# Exploring a minibinder against cyclic pyranopterin monophosphate synthase

The target is cyclic pyranopterin monophosphate synthase from Corynebacterium efficiens.

Target sequence: MSELTHVRADGSAHMVDVTAKAETSRTAVAEGFVRTRADVVDKLFTADLPKGDALPVARVAGIMGAKKTPEIIPLCHPLPLGKITVDFERLPDGVRIEASVKTRGVTGVEMEALTAVTTAALTVYDMIKAVDKMAVIDGVRVLAKTGGKSGDWSV

Starting minibinder: SPIMDLFRTFLYFGGMTQLEFLFNFVDVALAMGLDDVTDEEYEEIARLLKEEYPDDIDFTAEDIRRLFRR

Modelled complex:
């Protein structure tokens, strides 16, 4: 497999040609948080919000967000995505969102996992903003990736 | 039923064309691993889709099943 990334003698750079990489099963996991008051967390997890049950809506939004990543992030190329999960964990001061994205392809899916988390978080925010306009989305990060040339890692 | 819960979530969204609705619904269902859909569920999906889009394409249960098997 040939070296695909070069800086030319004139100083110009080229985007890495990912078509030379082997297709592998690749997974990425990301997390993020929506911070809010404890009473709002209770409403979120008992489906007692003005707009109804936020968590199924946010789950679907996250999955759709992952699939639309190349429409949002200009340098991300379309990938055939496999299984996507979006899960929620109740916290005293918010909700933790975790997304897992799988592909069989030549590049990792960390951007898709991040997009899933952020889209889900925005949807939670939209569903709670009537009762807490001061909610904060924070802590968005990649937790783990598997497959690919660099090998597996996790935080 | 998980597939019908998902379909009803899409009905709640509103604001989609029939094709946007149907293709996004099938794509999300497959991404969630919800591919064990009964004949009764295909019939109910077809009925509810017609109710939501009464002046649009009349997708049958068989049409919808084919989208899951693509």
């Amino acid at each position: 497999m040939s070296e695909l990334t070069h800086v030319r003698a004139d100083g110009s750079a080229h985007m890495v040609d990912v078509t030379a990489k082997a297709e592998t099963s690749r997974t990425a996991v990301a997390e993020g948080f929506v911070r809010t008051r404890a009473d709002v967390v209770d409403k979120l997890f008992t489906a007692d919000l003005p707009k109804g049950d936020a968590l199924p809506v946010a789950r679907v939004a996250g999955i759709m967000g992952a699939k639309k990543t190349p429409e949002i992030i200009p340098l991300c190329h379309p990938l055939p995505l496999g299984k996507i999960t979006v899960d929620f964990e109740r916290l005293p001061d918010g909700v933790r969102i975790e997304a897992s994205v799988k592909t069989r392809g030549v590049t990792g899916v960390e951007m898709e996992a991040l997009t899933a988390v952020t889209t889900a978080a925005l949807t939670v925010y939209d569903m709670i903003k009537a009762v807490d306009k001061m909610a904060v989305i924070d802590g968005v990060r990649v937790l783990a990736k598997t497959g690919g040339k660099s090998g597996d890692w996790s935080v | 039923s998980p597939i019908m819960d998902l379909f009803r979530t899409f009905l709640y969204f509103g604001g989609m064309t029939q094709l946007e609705f149907l293709f996004n619904f099938v794509d999300v269902a497959l991404a969630m691993g919800l591919d064990d859909v009964t004949d009764e569920e295909y019939e109910e999906i077809a009925r509810l889709l017609k109710e939501e889009y009464p002046d649009d394409i009349d997708f049958t249960a068989e049409d919808i099943r084919r989208l899951f098997r693509r």

All structures and binding effects described here are computed predictions, with no measurements behind them.

## Facing the target's V60, M64 and I84

What does L6E+A31G do to the starting design? The binder's L6 grazes target V60, while its A31 rests against target I84 and shares a backbone-to-backbone hydrogen bond with it.

Prediction: Affinity decreases sharply, and the mutant cannot be placed reliably on the target. Glutamate brings charge near a nonpolar surface, while glycine removes a methyl group and tends to loosen helices. Either could be responsible.

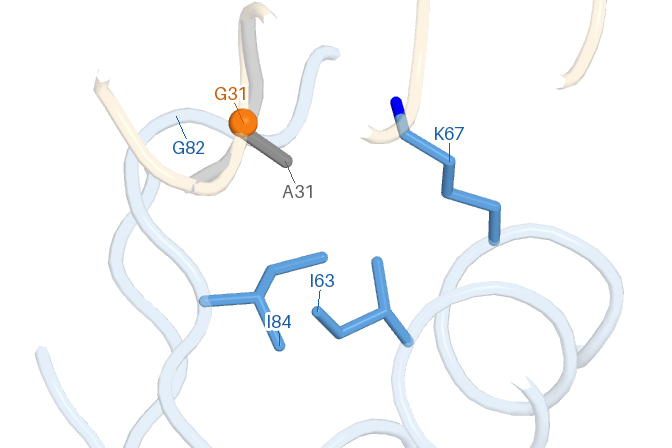
A31G (old side chain gray, new orange, target residues blue), with the mutant laid onto the earlier design's pose near target I63, K67, G82 and I84. In every panel, a dashed line is a polar contact in that particular model; some don't hold up in repeat predictions, and the text doesn't count them.

How does N24D fare? The binder's N24, on its second helix, lies against target M64.

Prediction: Affinity is essentially unchanged, so the starting sequence remains the working design. D24 only brushes M64. Aspartate is close to asparagine in size, which may explain why it is tolerated despite its charge.

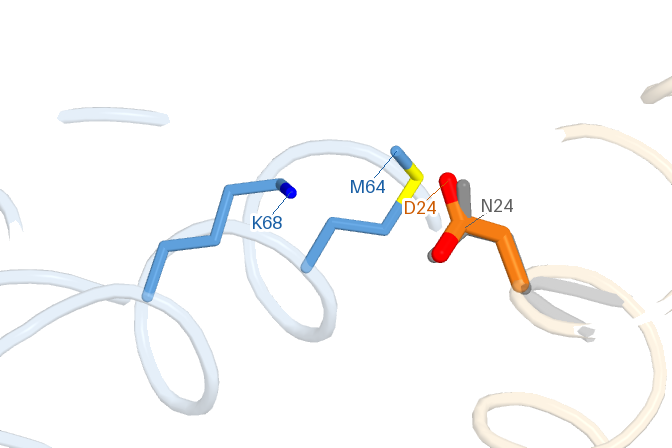
N24D with target M64 and K68.

What about N24W, which offers target M64 a large aromatic ring in place of that small amide?

Prediction: This mutant comes out far behind, with no dependable binding pose. Tryptophan can pair well with methionine, but the contrast with aspartate suggests that this spot lacks room for it.

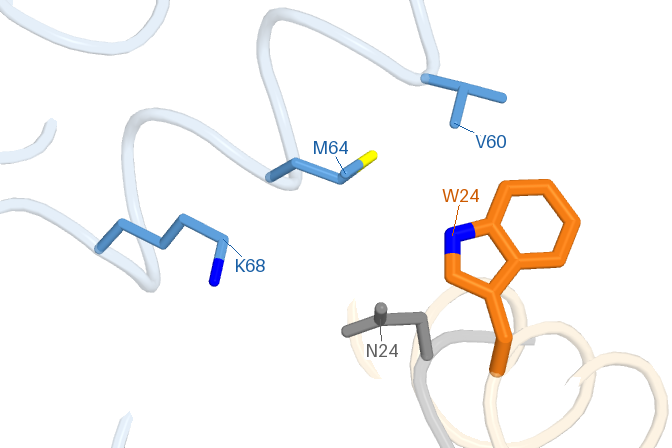
N24W with target V60, M64 and K68.

What happens with L6I+F13V? Binder L6 has only its light contact with target V60, whereas F13, in the loop after the first helix, covers target V57 and V60.

Prediction: Affinity holds about level, and neither mutation is kept. I6 makes no lasting contact and V13 just reaches V57, but binder T9 now meets V60. That new contact may make up for some of the lost ring surface.

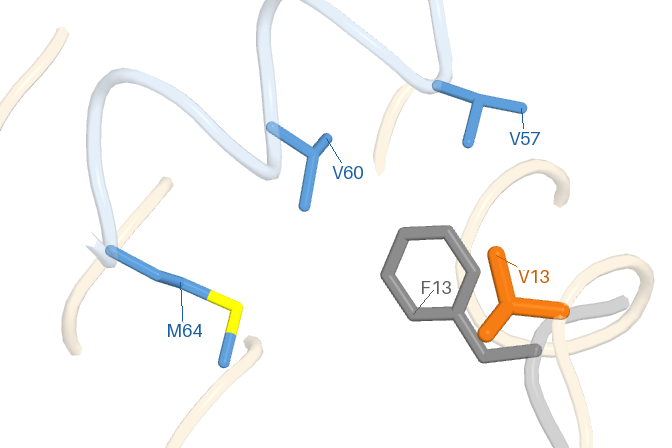
F13V with target V57, V60 and M64.

How does L6M+A31L compare? It changes the binder's L6, at the edge of target V60, and enlarges its A31, which sits against target I84.

Prediction: The pair is expected to reduce affinity, and the pose becomes uncertain. Leucine may be too bulky where the two backbones come close enough to hydrogen-bond, though its effect cannot be separated from that of L6M.

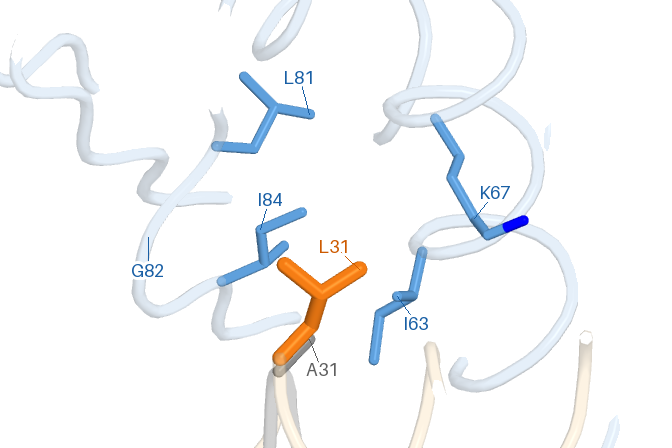
A31L with target I63, K67, L81, G82 and I84.

## Position 12 and the binder's second helix

What is the effect of Y12D? The binder's Y12 leans on target V57 and hydrogen-bonds to the backbone of target K51.

Prediction: The mutant comes out behind, without a well-defined pose. Aspartate is much shorter than tyrosine, and its negative charge is probably a poor neighbour for nonpolar V57.

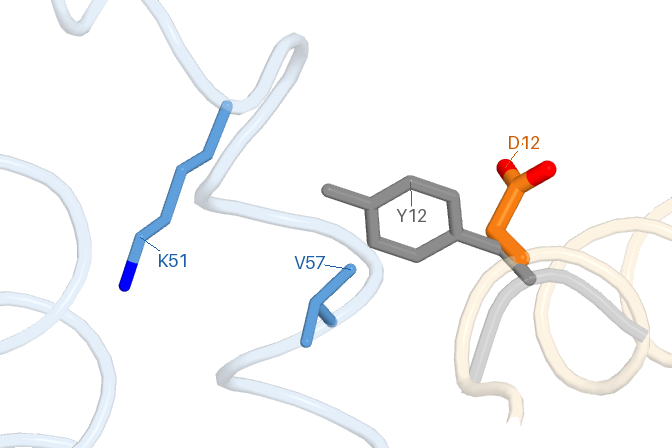
Y12D with target K51 and V57.

What does V28T do? Binder V28 nestles against target V60 and I63, and threonine keeps its branched shape while exchanging a methyl for a hydroxyl.

Prediction: Affinity falls steeply, and no reliable pose emerges. With shape nearly constant, polarity is the likely cause: a hydroxyl buried against these hydrocarbons would give up water without gaining a hydrogen-bond partner.

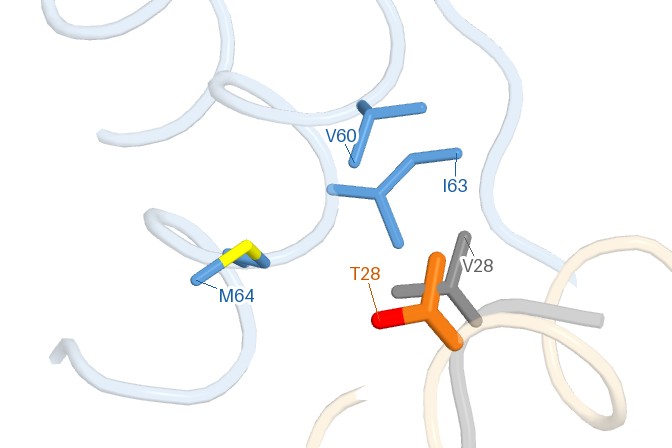
V28T with target V60, I63 and M64.

Does L19K make a difference? Binder L19 belongs to the second helix and has no persistent contact with the target.

Prediction: Affinity increases substantially, and this mutant becomes the working design. K19 also stays clear of the target, so direct contacts do not explain the gain. Lysine might suit a solvent-facing position better or favor the helix arrangement used for binding.

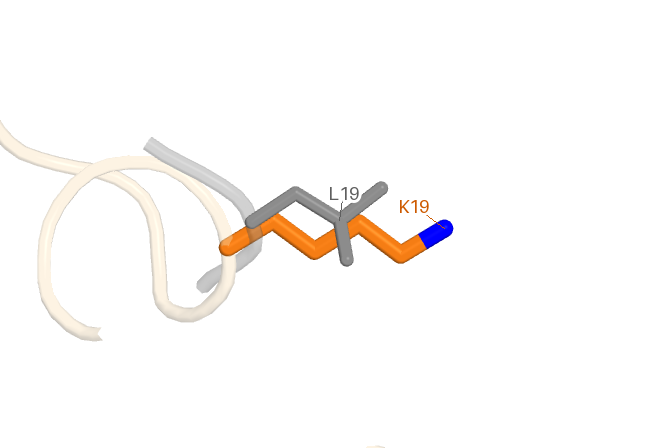
L19K, with no target residue close enough to be drawn.

With K19 in place, what follows from V28G? It removes the binder side chain that meets target V60 and I63.

Prediction: A large loss of affinity is expected, and the binder's placement is no longer trustworthy. Glycine probably leaves a gap against those residues and may destabilize the helix too.

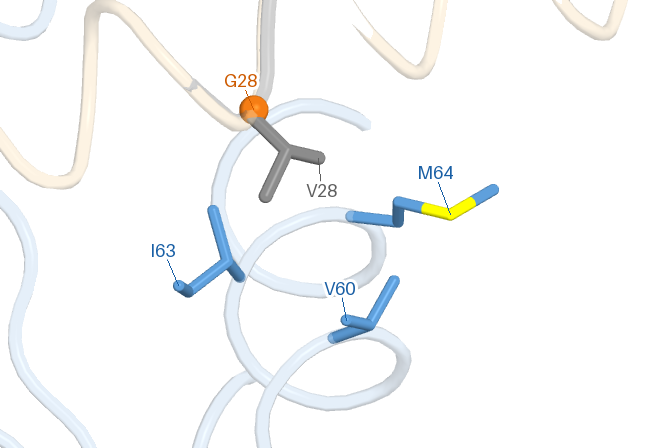
V28G, with the mutant laid onto the earlier design's pose near target V60, I63 and M64.

What if bulk moves one helical turn along, as in V28A+A31I? Binder V28 contacts target V60 and I63, and A31 contacts target I84.

Prediction: The mutant finishes far behind the working design and lacks a convincing pose. Alanine may underfill the first site, isoleucine may crowd the second, or both. The pairing leaves that question open.

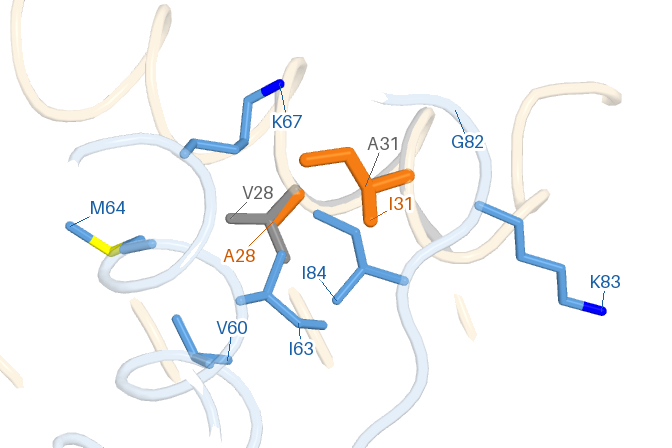
V28A+A31I, with the mutant laid onto the earlier design's pose near target V60, I63, M64, K67 and I84.

## Near the target's V57 and K67

How does L6I perform without F13V? Binder L6 still just skims target V60.

Prediction: Affinity decreases. I6 keeps the same faint contact, so the interface offers no clear explanation. Isoleucine's lower helix preference could matter, although the earlier L6I+F13V mutant, which lacks K19, shows no net predicted cost.

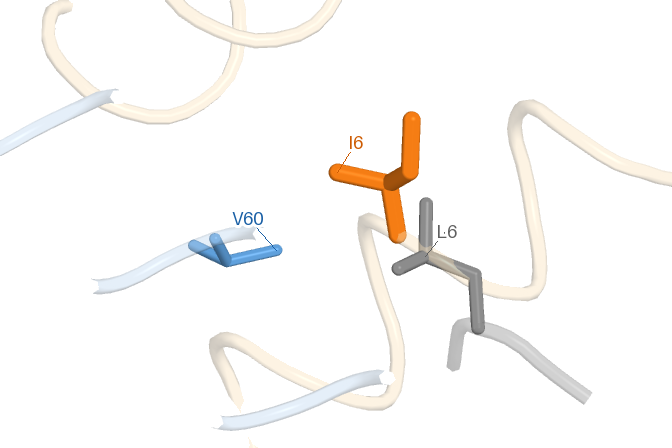
L6I with target V60.

What comes of T9S? In the working design, T9 on the binder's first helix presses against target V57 and V60.

Prediction: This mutation is expected to reduce affinity. S9 makes only glancing contact with target P56, V57 and V60, and binder V28 loses its packing against V60. Threonine's methyl group probably helps seat the binder on this nonpolar patch.

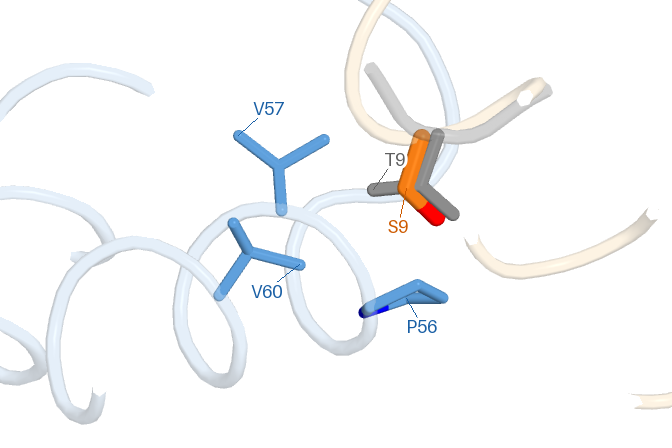
T9S with target P56, V57 and V60.

What does A31S change? It adds a hydroxyl to binder A31, which has both packing and a backbone hydrogen bond with target I84.

Prediction: Affinity stays about the same, and alanine is retained. S31 preserves both I84 interactions and hydrogen-bonds to target K67, which also forms a salt bridge with binder D27. Meanwhile, binder F10 loses contact with target M64. The changes may offset each other, and exposed polar bonds often add little because water competes for them.

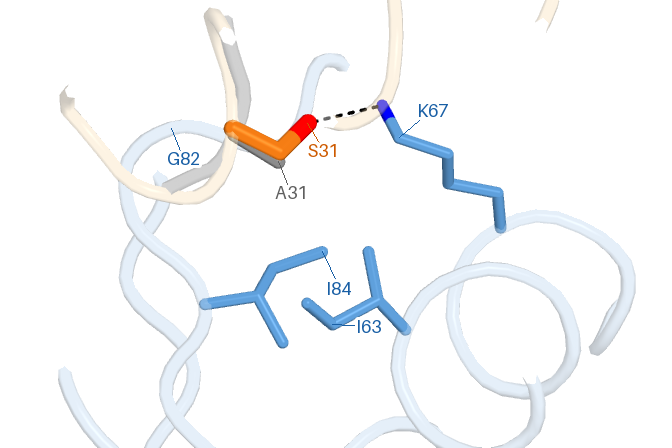
A31S with target I63, K67, G82 and I84.

How does T9M fare, putting a longer, nonpolar side chain where binder T9 meets target V57 and V60?

Prediction: The mutant roughly ties with the working design and is not adopted. M9 packs against target P56, V57 and V60, but binder Y12 loses its contact with V57. Taken with T9S, this suggests that position 9 needs some nonpolar surface, with no net benefit from extra length.

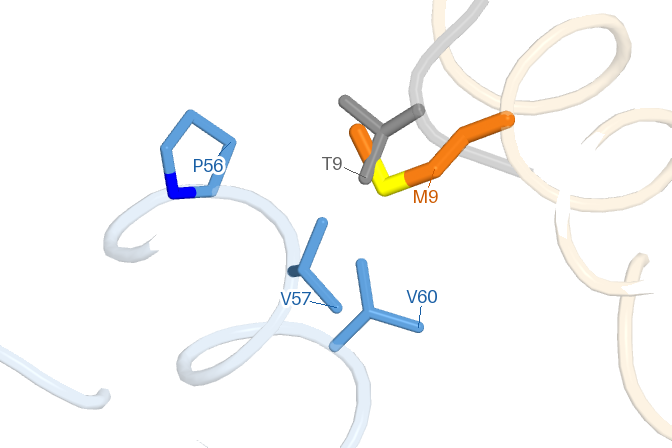
T9M with target P56, V57 and V60.

What is the result of F7I+Y12Q? Binder F7 has no regular target contact, and Y12 in the working design rests on target V57.

Prediction: Affinity increases, and both mutations join the working design. I7 remains off the interface, while Q12 lightly touches target K51 and V57. Contacts do not account for the gain, and neither mutation can take sole credit. Tyrosine is evidently dispensable here, and glutamine may fit better than aspartate because it is neutral, longer and more helix-friendly.

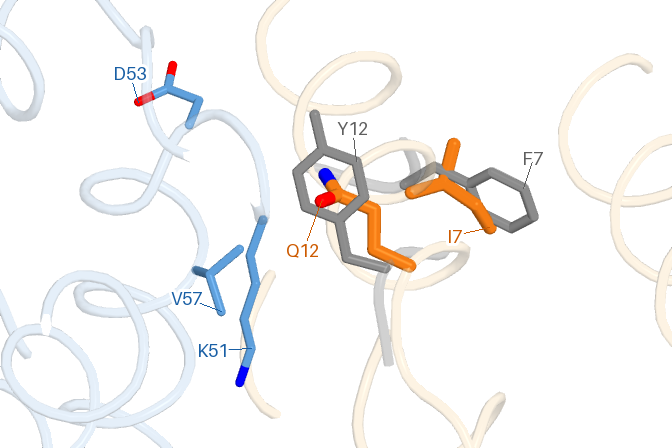
F7I+Y12Q with target K51, D53 and V57.

What about F10M+G14P? Binder F10 sits against target V60, while G14 lies in the following loop without any steady target contact.

Prediction: The mutant comes out ahead and takes over as the working design. M10 keeps the V60 contact, and P14 stays away from the target. Flexible methionine could settle more comfortably on V60, or proline could stiffen the loop in a useful shape, but their contributions are not separated.

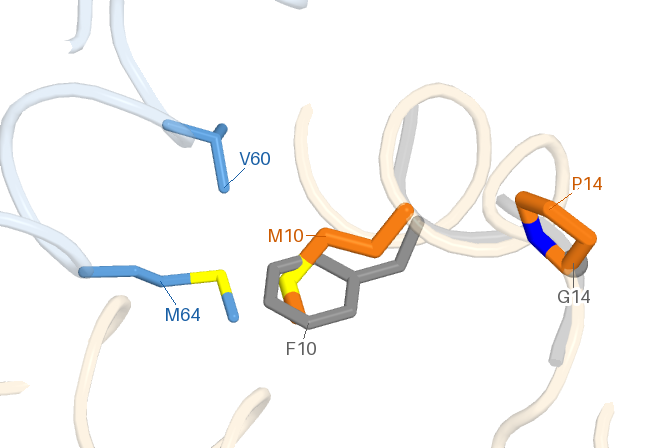
F10M+G14P with target V60 and M64.

## Around the target's I63 and I84

What does M32F do? Binder M32, on the second helix, lies against target I63.

Prediction: Affinity drops markedly. F32 still contacts I63 and also reaches target R59, so touching more of the target is no guarantee of improvement. A rigid ring may fit this space less well than methionine's adaptable chain.

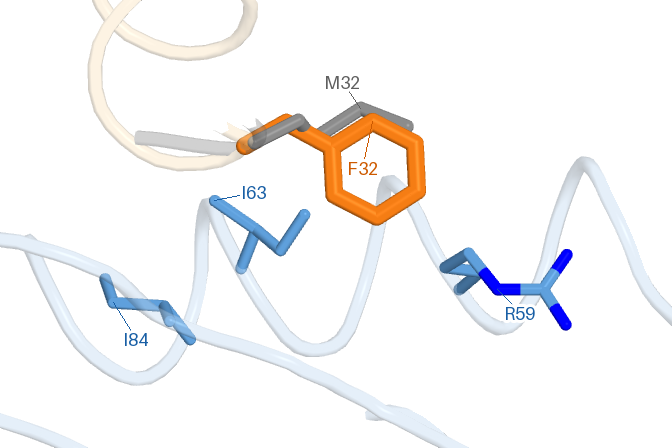
M32F with target R59, I63 and I84.

How does M10N+A31M compare? Binder M10 covers target V60, and A31 holds its packing and backbone hydrogen bond with target I84.

Prediction: The pair is expected to reduce affinity greatly. N10 only grazes V60. M31 keeps the backbone bond and packs against target I63, K67 and I84, while binder D27 gains a salt bridge to K67. Lost nonpolar cover on V60 may outweigh these additions, or M31 itself may strain the fit.

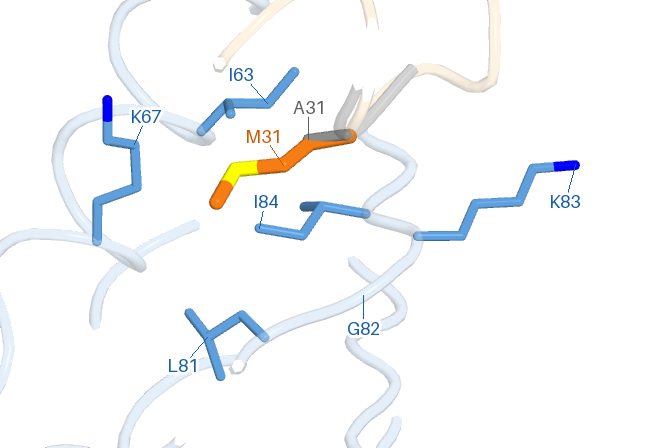
A31M with target I63, K67, L81, G82, K83 and I84.

## What this target wants

The best design overall combines F7I+F10M+Y12Q+G14P+L19K. It comes out far ahead of the start in the prediction, and its interface is modelled with confidence.

Final sequence: SPIMDLIRTMLQFPGMTQKEFLFNFVDVALAMGLDDVTDEEYEEIARLLKEEYPDDIDFTAEDIRRLFRR

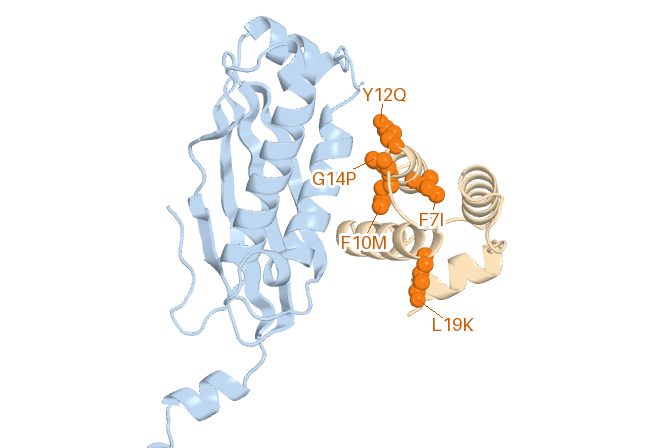
The whole final complex, with the target pale blue, the binder pale orange and side chains that differ from the start as orange spheres.

The predictions favor nonpolar cover over the target's helical patch of P56, V57, V60, I63 and M64. Binder V28 is central, contacting V60, I63 and M64 in the final design, and tolerates neither threonine nor glycine. Flexible M32 is preferred to phenylalanine against I63. Position 9 suits threonine or methionine beside P56 and V57, while M10 and F13 cover V60, although the ring at 13 appears replaceable.

Toward the target's strand, the predictions favor a small residue, alanine or serine, at binder position 31, whose backbone hydrogen-bonds to I84. Glycine and larger residues there appear only in paired mutants, all predicted to bind less well. Binder position 24 accepts asparagine or aspartate beside target M64, and D27 lies against target K67. Away from direct contact, K19 gives the clearest predicted gain.

The changes to avoid, according to these predictions, are a polar or missing side chain at binder position 28, aromatic bulk at 24 or 32, serine at 9 and aspartate at 12. Leucine is also the safer choice at 6.